The surface this nanobody covers on Sedlin, a protein from Taphrinales, is one face of a helix together with a neighbouring loop and strand. It combines a hydrophobic patch with several acidic side chains.

Target sequence: MITLVGVIGRQDKPLYLKTYENERYSDARLIELAFAACDIFHERIETKARLNDSYFGRLIALEGILLFGSMSNTQIRFVIALQEKTVVINEGKVRHVLSRIQAEYTRAVMNPFHLARVDENGPIVSSNMDRAISQIVASWSHS

Starting nanobody: DVQLVESGGGLVQPGGSLRLSCAASESIFSNSFMAWYRQGPGEQRELVAVITSLGGTYYADSVKGRFTISRDNAKNMVYLLMSNLRPEDTAVYYCNRGTNGPWGQGTQVTVSS

Backbone model:
């Protein structure tokens, strides 16, 4: 089950950060892990060869929770947390979810009202994005 | 091994302000986010604010707009400026780089009329 969706802007600014139904970890714990993931992104970019793929894979693995991430060409990072029941995770499914989240981010920031009022590093406030991300999160459980 | 020292707490009236300080060892501070937590009487420790190594910030909804986190990387210091304090903000405040200890002693903030 997806329990967190994060969109992290340049300079590690949290542009969108939502938690979802989680029985094992507090919302605060999930948010901490999203920011720990920022440090993991930074480390991998600096210490490893550049990735040809936007997908960074598994960033954090703890008991009962996994964090996965991707990064756009504009250095916007996308993070999900999965409350894990089993060891095996379909990474193709994870890639797809992250790409859908990126598409919704792009749609939200391309809104003329957003562009006219807020720089790209401002928080995203969009009920349309909230609904779209909630639908993506709900669809995880049915696949 | 003392790696975290919180200070600046005290007794304050509702609506008042306090500035908390956290001195951290270089081994804790370097290339890591830092956060402030608080624990009220009979409550679990909760996240209050986060600042990343690059200066990105996050605030819990209960303190957003009233608290400001900042850091001084040259001095290995993290600060929490608390404004418009409420009785619900009464707690021991801790800084750390997440839940992976060690924890300092914390600093007591008491807001009472």
């Amino acid at each position: 089950m997806i329990t967190l969706v994060g969109v992290i802007g340049r300079q590690d600014k949290p542009l969108y950060l939502k938690t979802y139904e989680n029985e094992r970890y507090s919302d605060a714990r999930l948010i901490e892990l999203a920011f720990a993931a920022c440090d993991i992104f930074h480390e991998r970019i600096e210490t490893k060869a550049r990735l040809n793929d936007s997908y960074f894979g598994r960033l954090i693995a703890l008991e009962g929770i996994l964090l996965f991430g991707s990064m756009s060409n504009t250095q916007i990072r996308f993070v999900i947390a999965l409350q894990e029941k089993t060891v095996v995770i379909n990474e193709g499914k994870v890639r797809h979810v992250l790409s859908r989240i990126q598409a919704e981010y792009t749609r939200a920031v391309m809104n003329p009202f957003h562009l006219a009022r807020v720089d790209e590093n401002g928080p995203i406030v969009s009920s349309n994005m909230d609904r779209a991300i909630s639908q993506i999160v709900a669809s995880w459980s049915h696949s | 091994d003392v790696q975290l020292v919180e200070s600046g707490g005290g007794l304050v009236q509702p609506g008042g302000s306090l500035r908390l300080s956290c001195a951290a060892s270089e081994s804790i501070f370097s290339n890591s986010f830092m956060a402030w937590y608080r624990q009220g009487p009979g409550e679990q420790r909760e996240l209050v604010a986060v600042i990343t190594s690059l200066g990105g910030t996050y605030y819990a909804d209960s303190v957003k707009g009233r608290f400001t986190i900042s850091r001084d990387n040259a001095k290995n210091m993290v600060y929490l400026l608390m404004s418009n304090l409420r009785p619900e903000d009464t707690a021991v405040y801790y800084c750390n780089r997440g839940t992976n200890g060690p924890w300092g002693q914390g600093t007591q903030v008491t807001v009472s009329s």

All structures and outcomes here are model predictions, and none has been tested at the bench. Residues are numbered sequentially along each chain, not by an antibody scheme.

At the start, the binder's F33, V50, T52 and Y58 gather around target F35 and A36, while framework residues Y37 and L47 meet target E32. Each step mutates the baseline, meaning the best design so far.

## Step 1: positions 53 and 54

S53→G + L54→E scores level with the baseline and is not kept. In CDR2, glycine gives up a marginal contact with target D39. Glutamate still lies against target D12, as leucine did, and adds Q11 and H42. An acid beside D12 is a poor charge match, yet the pair shows no net cost.

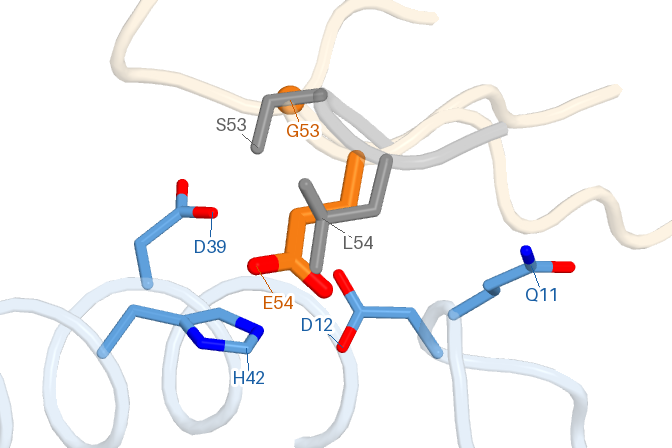
S53→G + L54→E near target Q11, D12, D39 and H42, with old side chains gray, new ones orange and target residues blue. Dashes in these pictures mark polar contacts in a single prediction; the text goes by what most predictions agree on, which may be fewer bonds.

## Step 2: position 54

L54→R also ties, so leucine stays. Arginine keeps the contact with target D12 and hydrogen bonds to H42, but comes close to the target's R77. Repulsion between the two may cancel the gain.

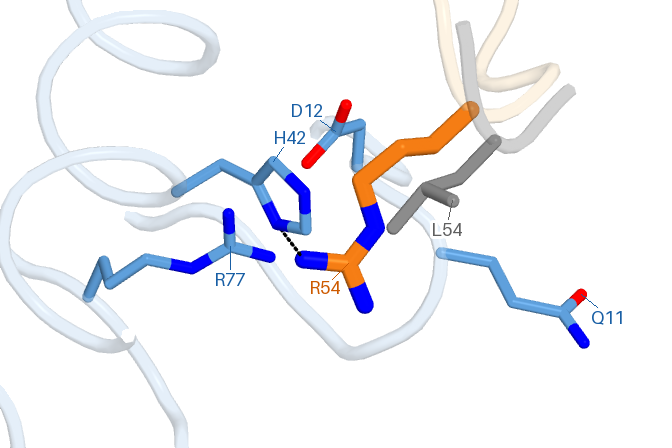
L54→R with target Q11, D12, H42 and R77.

## Step 3: position 56

G56→R scores below the baseline. This CDR2 glycine makes a backbone-to-backbone hydrogen bond with target Q11, and with arginine the binder can no longer be placed reliably. Such a close approach probably leaves little room for a side chain.

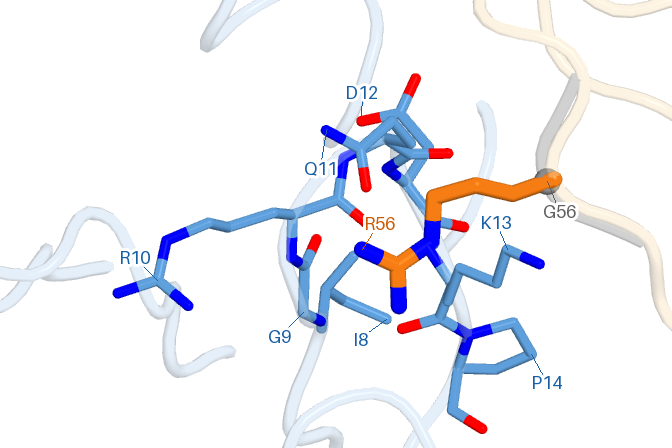
G56→R laid onto the earlier pose, beside the target stretch from I8 to P14.

## Step 4: position 58

Y58→M lands below the baseline. The CDR2 tyrosine rests on target L17, I31 and F35, whereas the methionine variant has no dependable pose. Methionine is hydrophobic too, but a flexible chain may be a poor substitute for a broad ring.

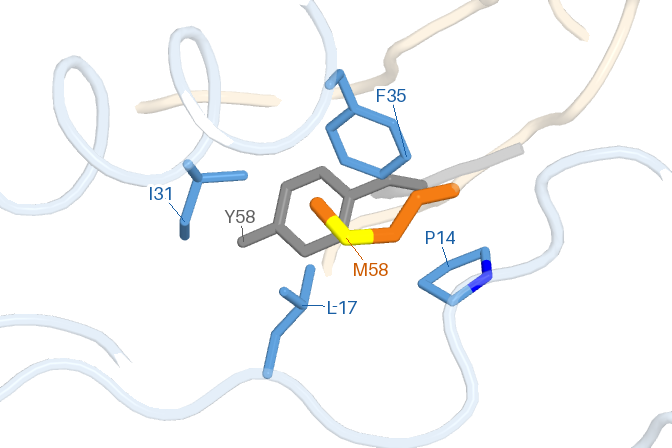
Y58→M with target P14, L17, I31 and F35.

## Step 5: position 58

Y58→W scores above the baseline and replaces it. Tryptophan keeps target I31 and F35 and trades L17 for P14. Its larger ring plausibly covers this hydrophobic patch more fully.

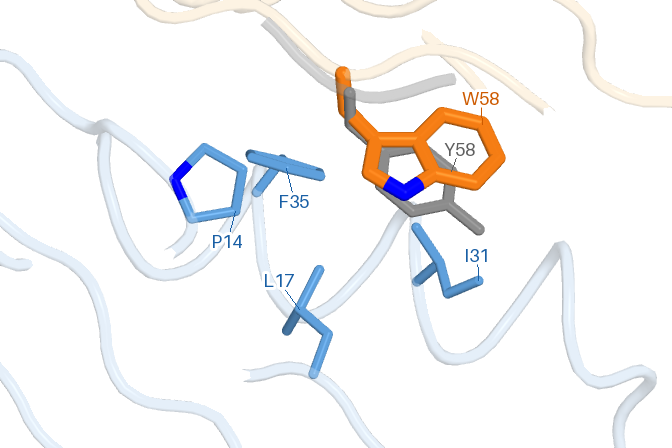
Y58→W with target P14, L17, I31 and F35.

## Step 6: positions 31 and 58

N31→H + W58→I falls far below the baseline, and the pose becomes uncertain. The binder's N31, in CDR1, only grazed target D39, while W58 covered P14, I31 and F35. Losing the ring is the likelier cause, given step 4, though the histidine may contribute.

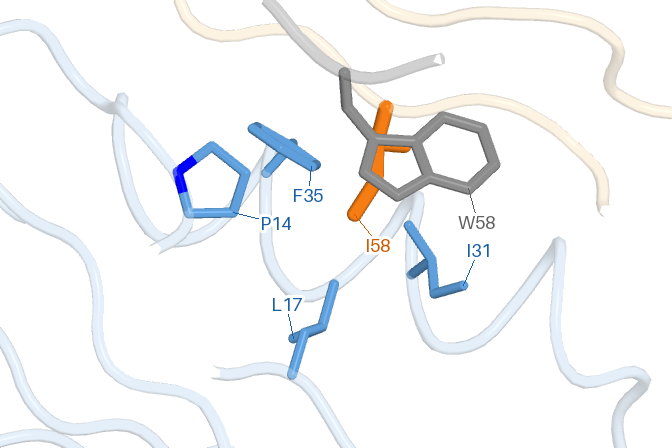
W58→I with target P14, L17, I31 and F35.

## Step 7: positions 54 and 55

L54→Y + G55→L makes no real difference to the score and is dropped. Tyrosine adds target Q11 to the D12 and H42 contacts that leucine has in this baseline. Binder position 55 only brushes Q11 either way, so the extra bulk seems to find little to grip.

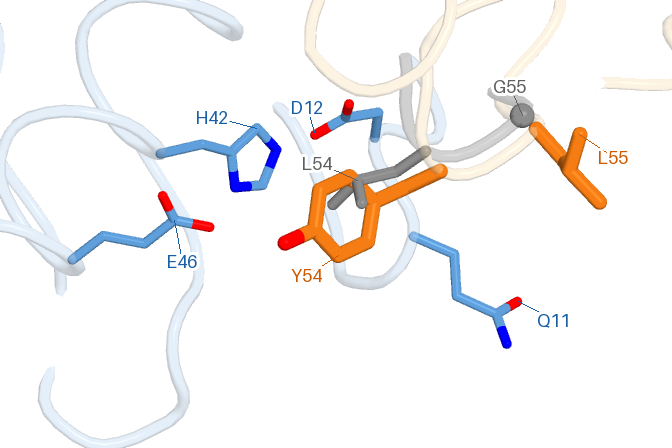
L54→Y + G55→L near target Q11, D12, H42 and E46.

## Step 8: positions 33 and 52

F33→D + T52→E scores far below the baseline, with no trustworthy pose. F33, in CDR1, lay across target E32, F35 and A36, its backbone hydrogen bonded to D39. T52, in CDR2, hydrogen bonded to target D12 and touched F35. Both mutations bring negative charge toward target acids and remove nonpolar surface, so either could be responsible.

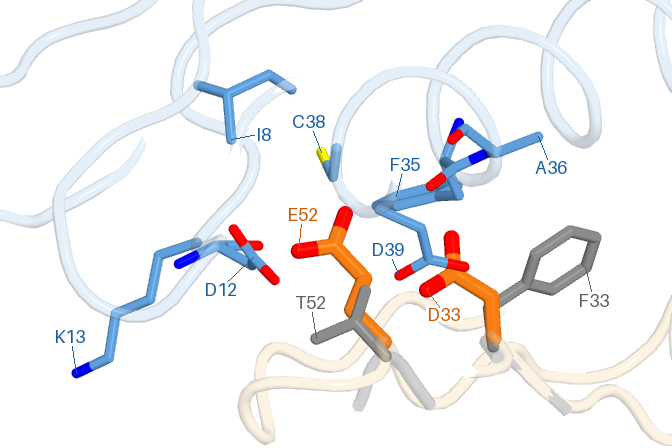
F33→D + T52→E laid onto the earlier pose, near target D12, F35, A36 and D39.

## Step 9: positions 53 and 101

S53→K + G101→A comes in above the baseline, and both are carried forward. The contacts don't explain it: lysine loses serine's faint touch on target D39, and position 101, in CDR3, has no stable contact before or after. Longer-range attraction to the acidic helix or a stiffer CDR3 are possibilities only.

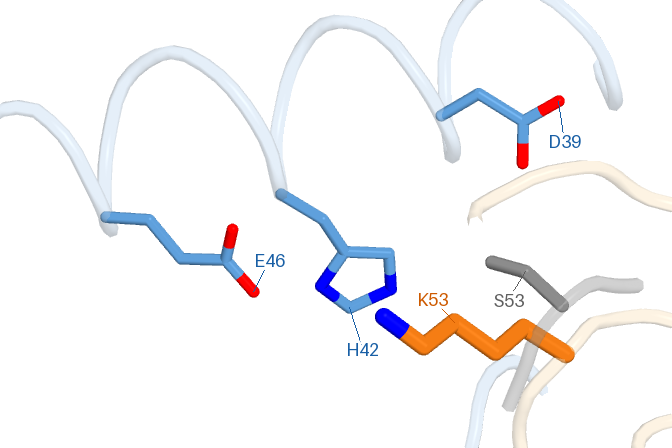
S53→K near target D39, H42 and E46.

## Step 10: position 99

T99→S scores on a par with the baseline, so threonine remains. This CDR3 residue skims target R29 and E32, and serine skims only E32. The lost methyl group apparently does little.

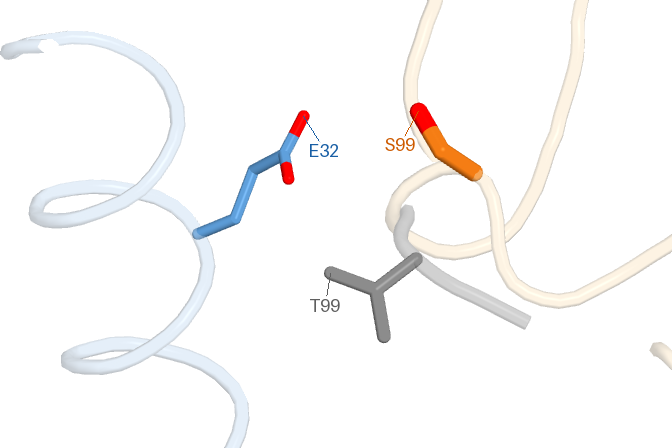
T99→S beside target E32, with the old binder laid onto the new pose.

## Step 11: positions 32 and 54

S32→K + L54→F scores above the baseline and takes over. The binder's K32, in CDR1, only grazes target D39, as serine did, but brings positive charge near the acidic helix. Phenylalanine sits on target Q11 and H42, where leucine sat on Q11 and D12. Either mutation could account for the gain.

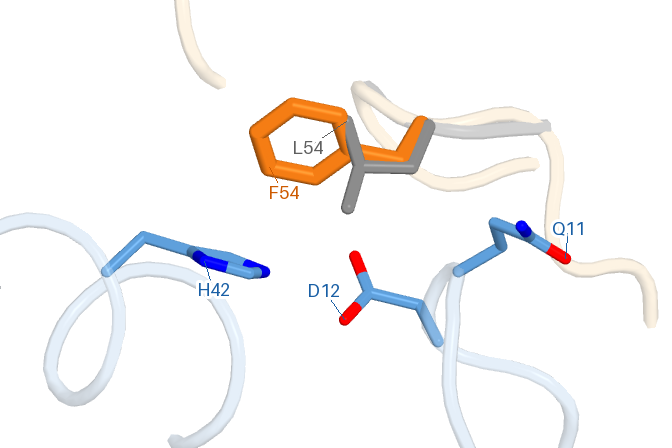
L54→F with target Q11, D12 and H42.

## Step 12: positions 52 and 54

T52→S + F54→R ranks above the baseline, and both are kept. Serine preserves threonine's hydrogen bond to target D12 and its packing on D12 and F35. Arginine adds D12 to the Q11 and H42 contacts, a sensible charge match. Still, arginine only tied with leucine in step 2, so it cannot simply be given the credit.

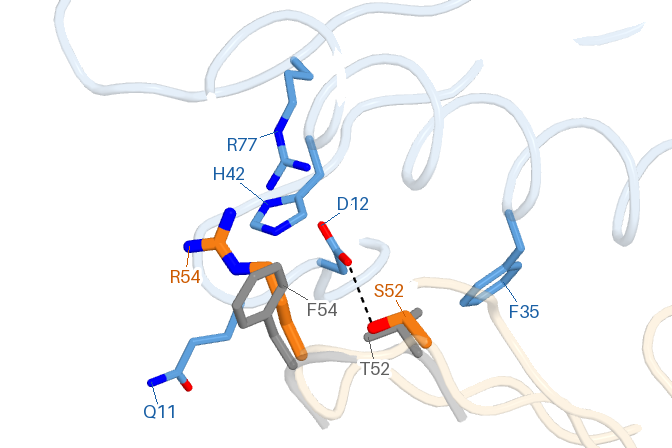
T52→S + F54→R with target Q11, D12, F35, H42 and R77.

## Step 13: positions 31 and 56

N31→R + G56→L drops far below the baseline. The binder's R31 only skims target D39 and E43. Leucine presses on target D12, K13 and F35 in place of glycine's backbone bond to Q11. Binder S52 loses its hold on D12, and R54 leaves Q11 while gaining a salt bridge to D12. Together with step 3, this suggests that bulk at 56 disrupts the seating of CDR2, though R31 is not tested separately.

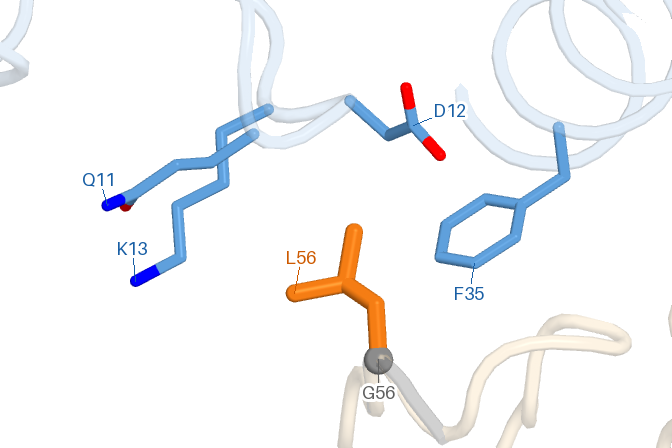
G56→L with target Q11, D12, K13 and F35, the old binder laid onto the new pose.

## Step 14: position 33

F33→L scores far below the baseline. Leucine still touches target F35 and A36 but loses the E32 contact and the backbone hydrogen bond to D39. A new salt bridge from binder R54 to target D12 does not make up for it. The ring's size and flat shape seem to matter beyond hydrophobicity alone.

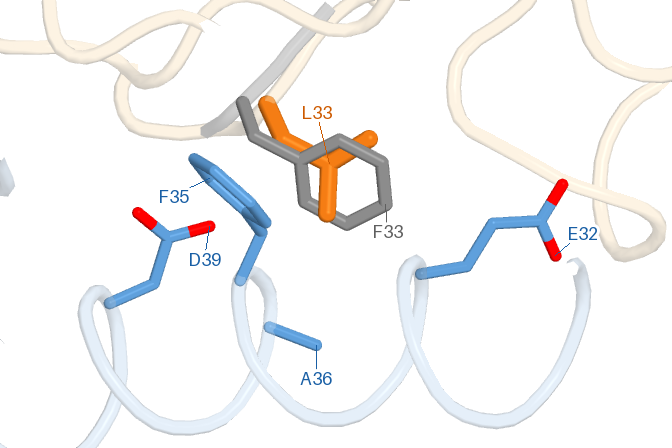
F33→L with target E32, F35, A36 and D39.

## Step 15: position 52

S52→I ends up far below the baseline, without a reliable pose. Serine fits against target D12 and F35 and hydrogen bonds to D12. Isoleucine is bulkier and lacks the hydroxyl that serine and threonine share, and either difference could explain the loss.

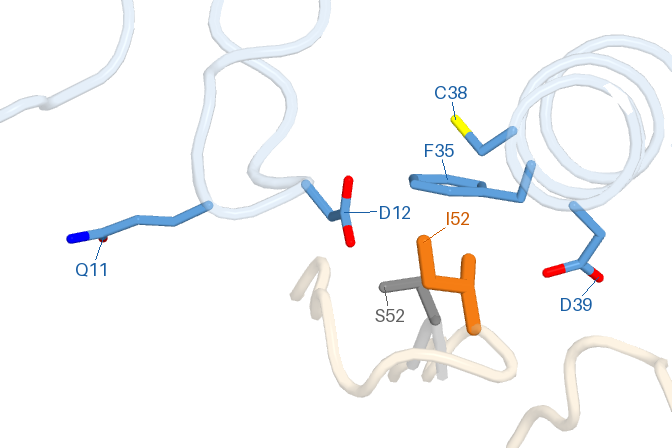
S52→I with target Q11, D12, F35, C38 and D39.

## Step 16: positions 32 and 54

K32→S + R54→G scores below the baseline. In this baseline the binder's K32 forms a salt bridge with target E43, which serine exchanges for a glancing contact with D39. Glycine swaps arginine's packing on target Q11, D12 and H42 for a backbone hydrogen bond to D12. Two positive charges leave an acidic surface together, so their shares are unknown.

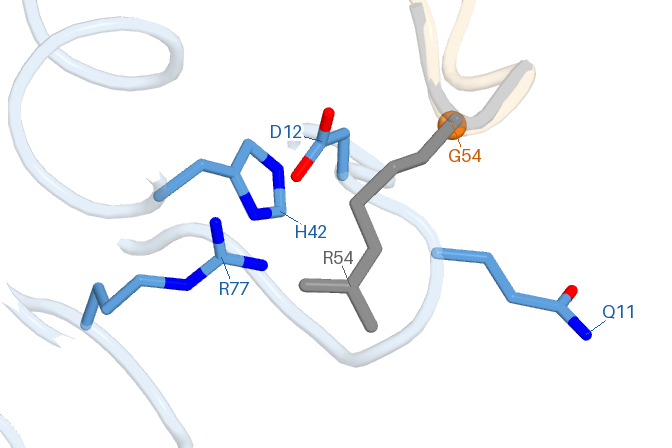
R54→G with target Q11, D12, H42 and R77.

## Step 17: positions 32 and 52

K32→H + S52→I sits far below the baseline, and its pose is unresolved. Mostly neutral histidine replaces the lysine that paired with target E43, and isoleucine removes the hydroxyl that bonded to D12. S52→I alone causes a large drop, so this says little about histidine.

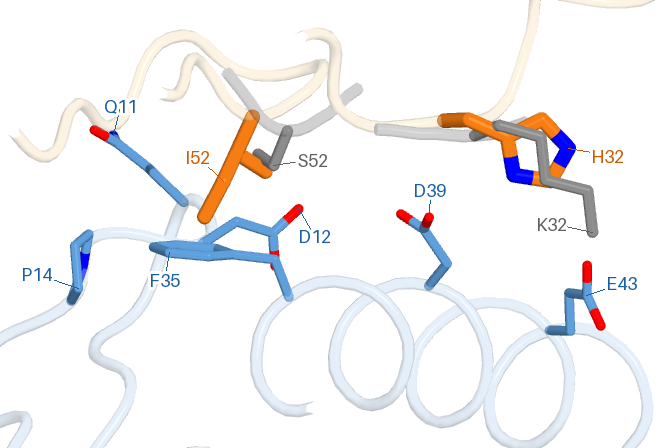
K32→H + S52→I near target D12, F35, D39 and E43.

## The resulting design

The best design is the one from step 12, carrying S32→K + T52→S + S53→K + L54→R + Y58→W + G101→A. It scores far above the start, and its interface is predicted with confidence.

Final nanobody: DVQLVESGGGLVQPGGSLRLSCAASESIFSNKFMAWYRQGPGEQRELVAVISKRGGTWYADSVKGRFTISRDNAKNMVYLLMSNLRPEDTAVYYCNRGTNAPWGQGTQVTVSS

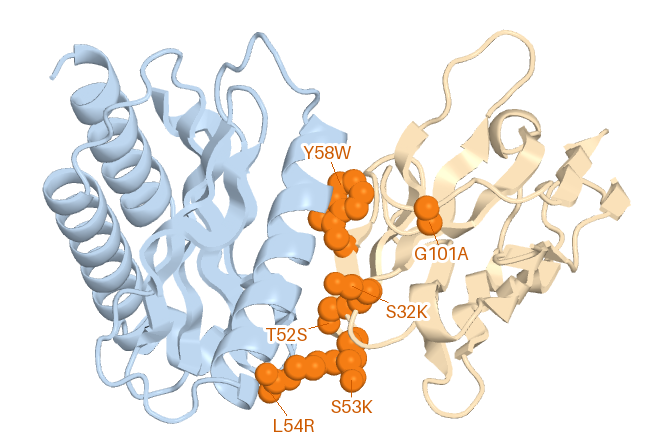
The final complex, with the target pale blue, the binder pale orange and side chains that differ from the start as orange spheres.

## What this target wants

The predictions favor aromatic rings around target F35: phenylalanine at binder 33, against the helix, and tryptophan at 58, over target I31 and F35. In CDR2 they favor a small hydroxyl side chain at 52 to bond with target D12, and glycine at 56 so the backbone can meet Q11. Binder Y37, L47 and V50 complete the interface but were never varied.

At the edge, lysines at binder 32 and 53 and arginine at 54 suit the acidic surface, with K32 reaching target E43, although each entered the baseline alongside another mutation. Position 54 accepts varied side chains. The changes to avoid are aliphatic replacements for the two rings, bulk at 52 or 56, and acids at 33 and 52 together, even when new contacts appear elsewhere.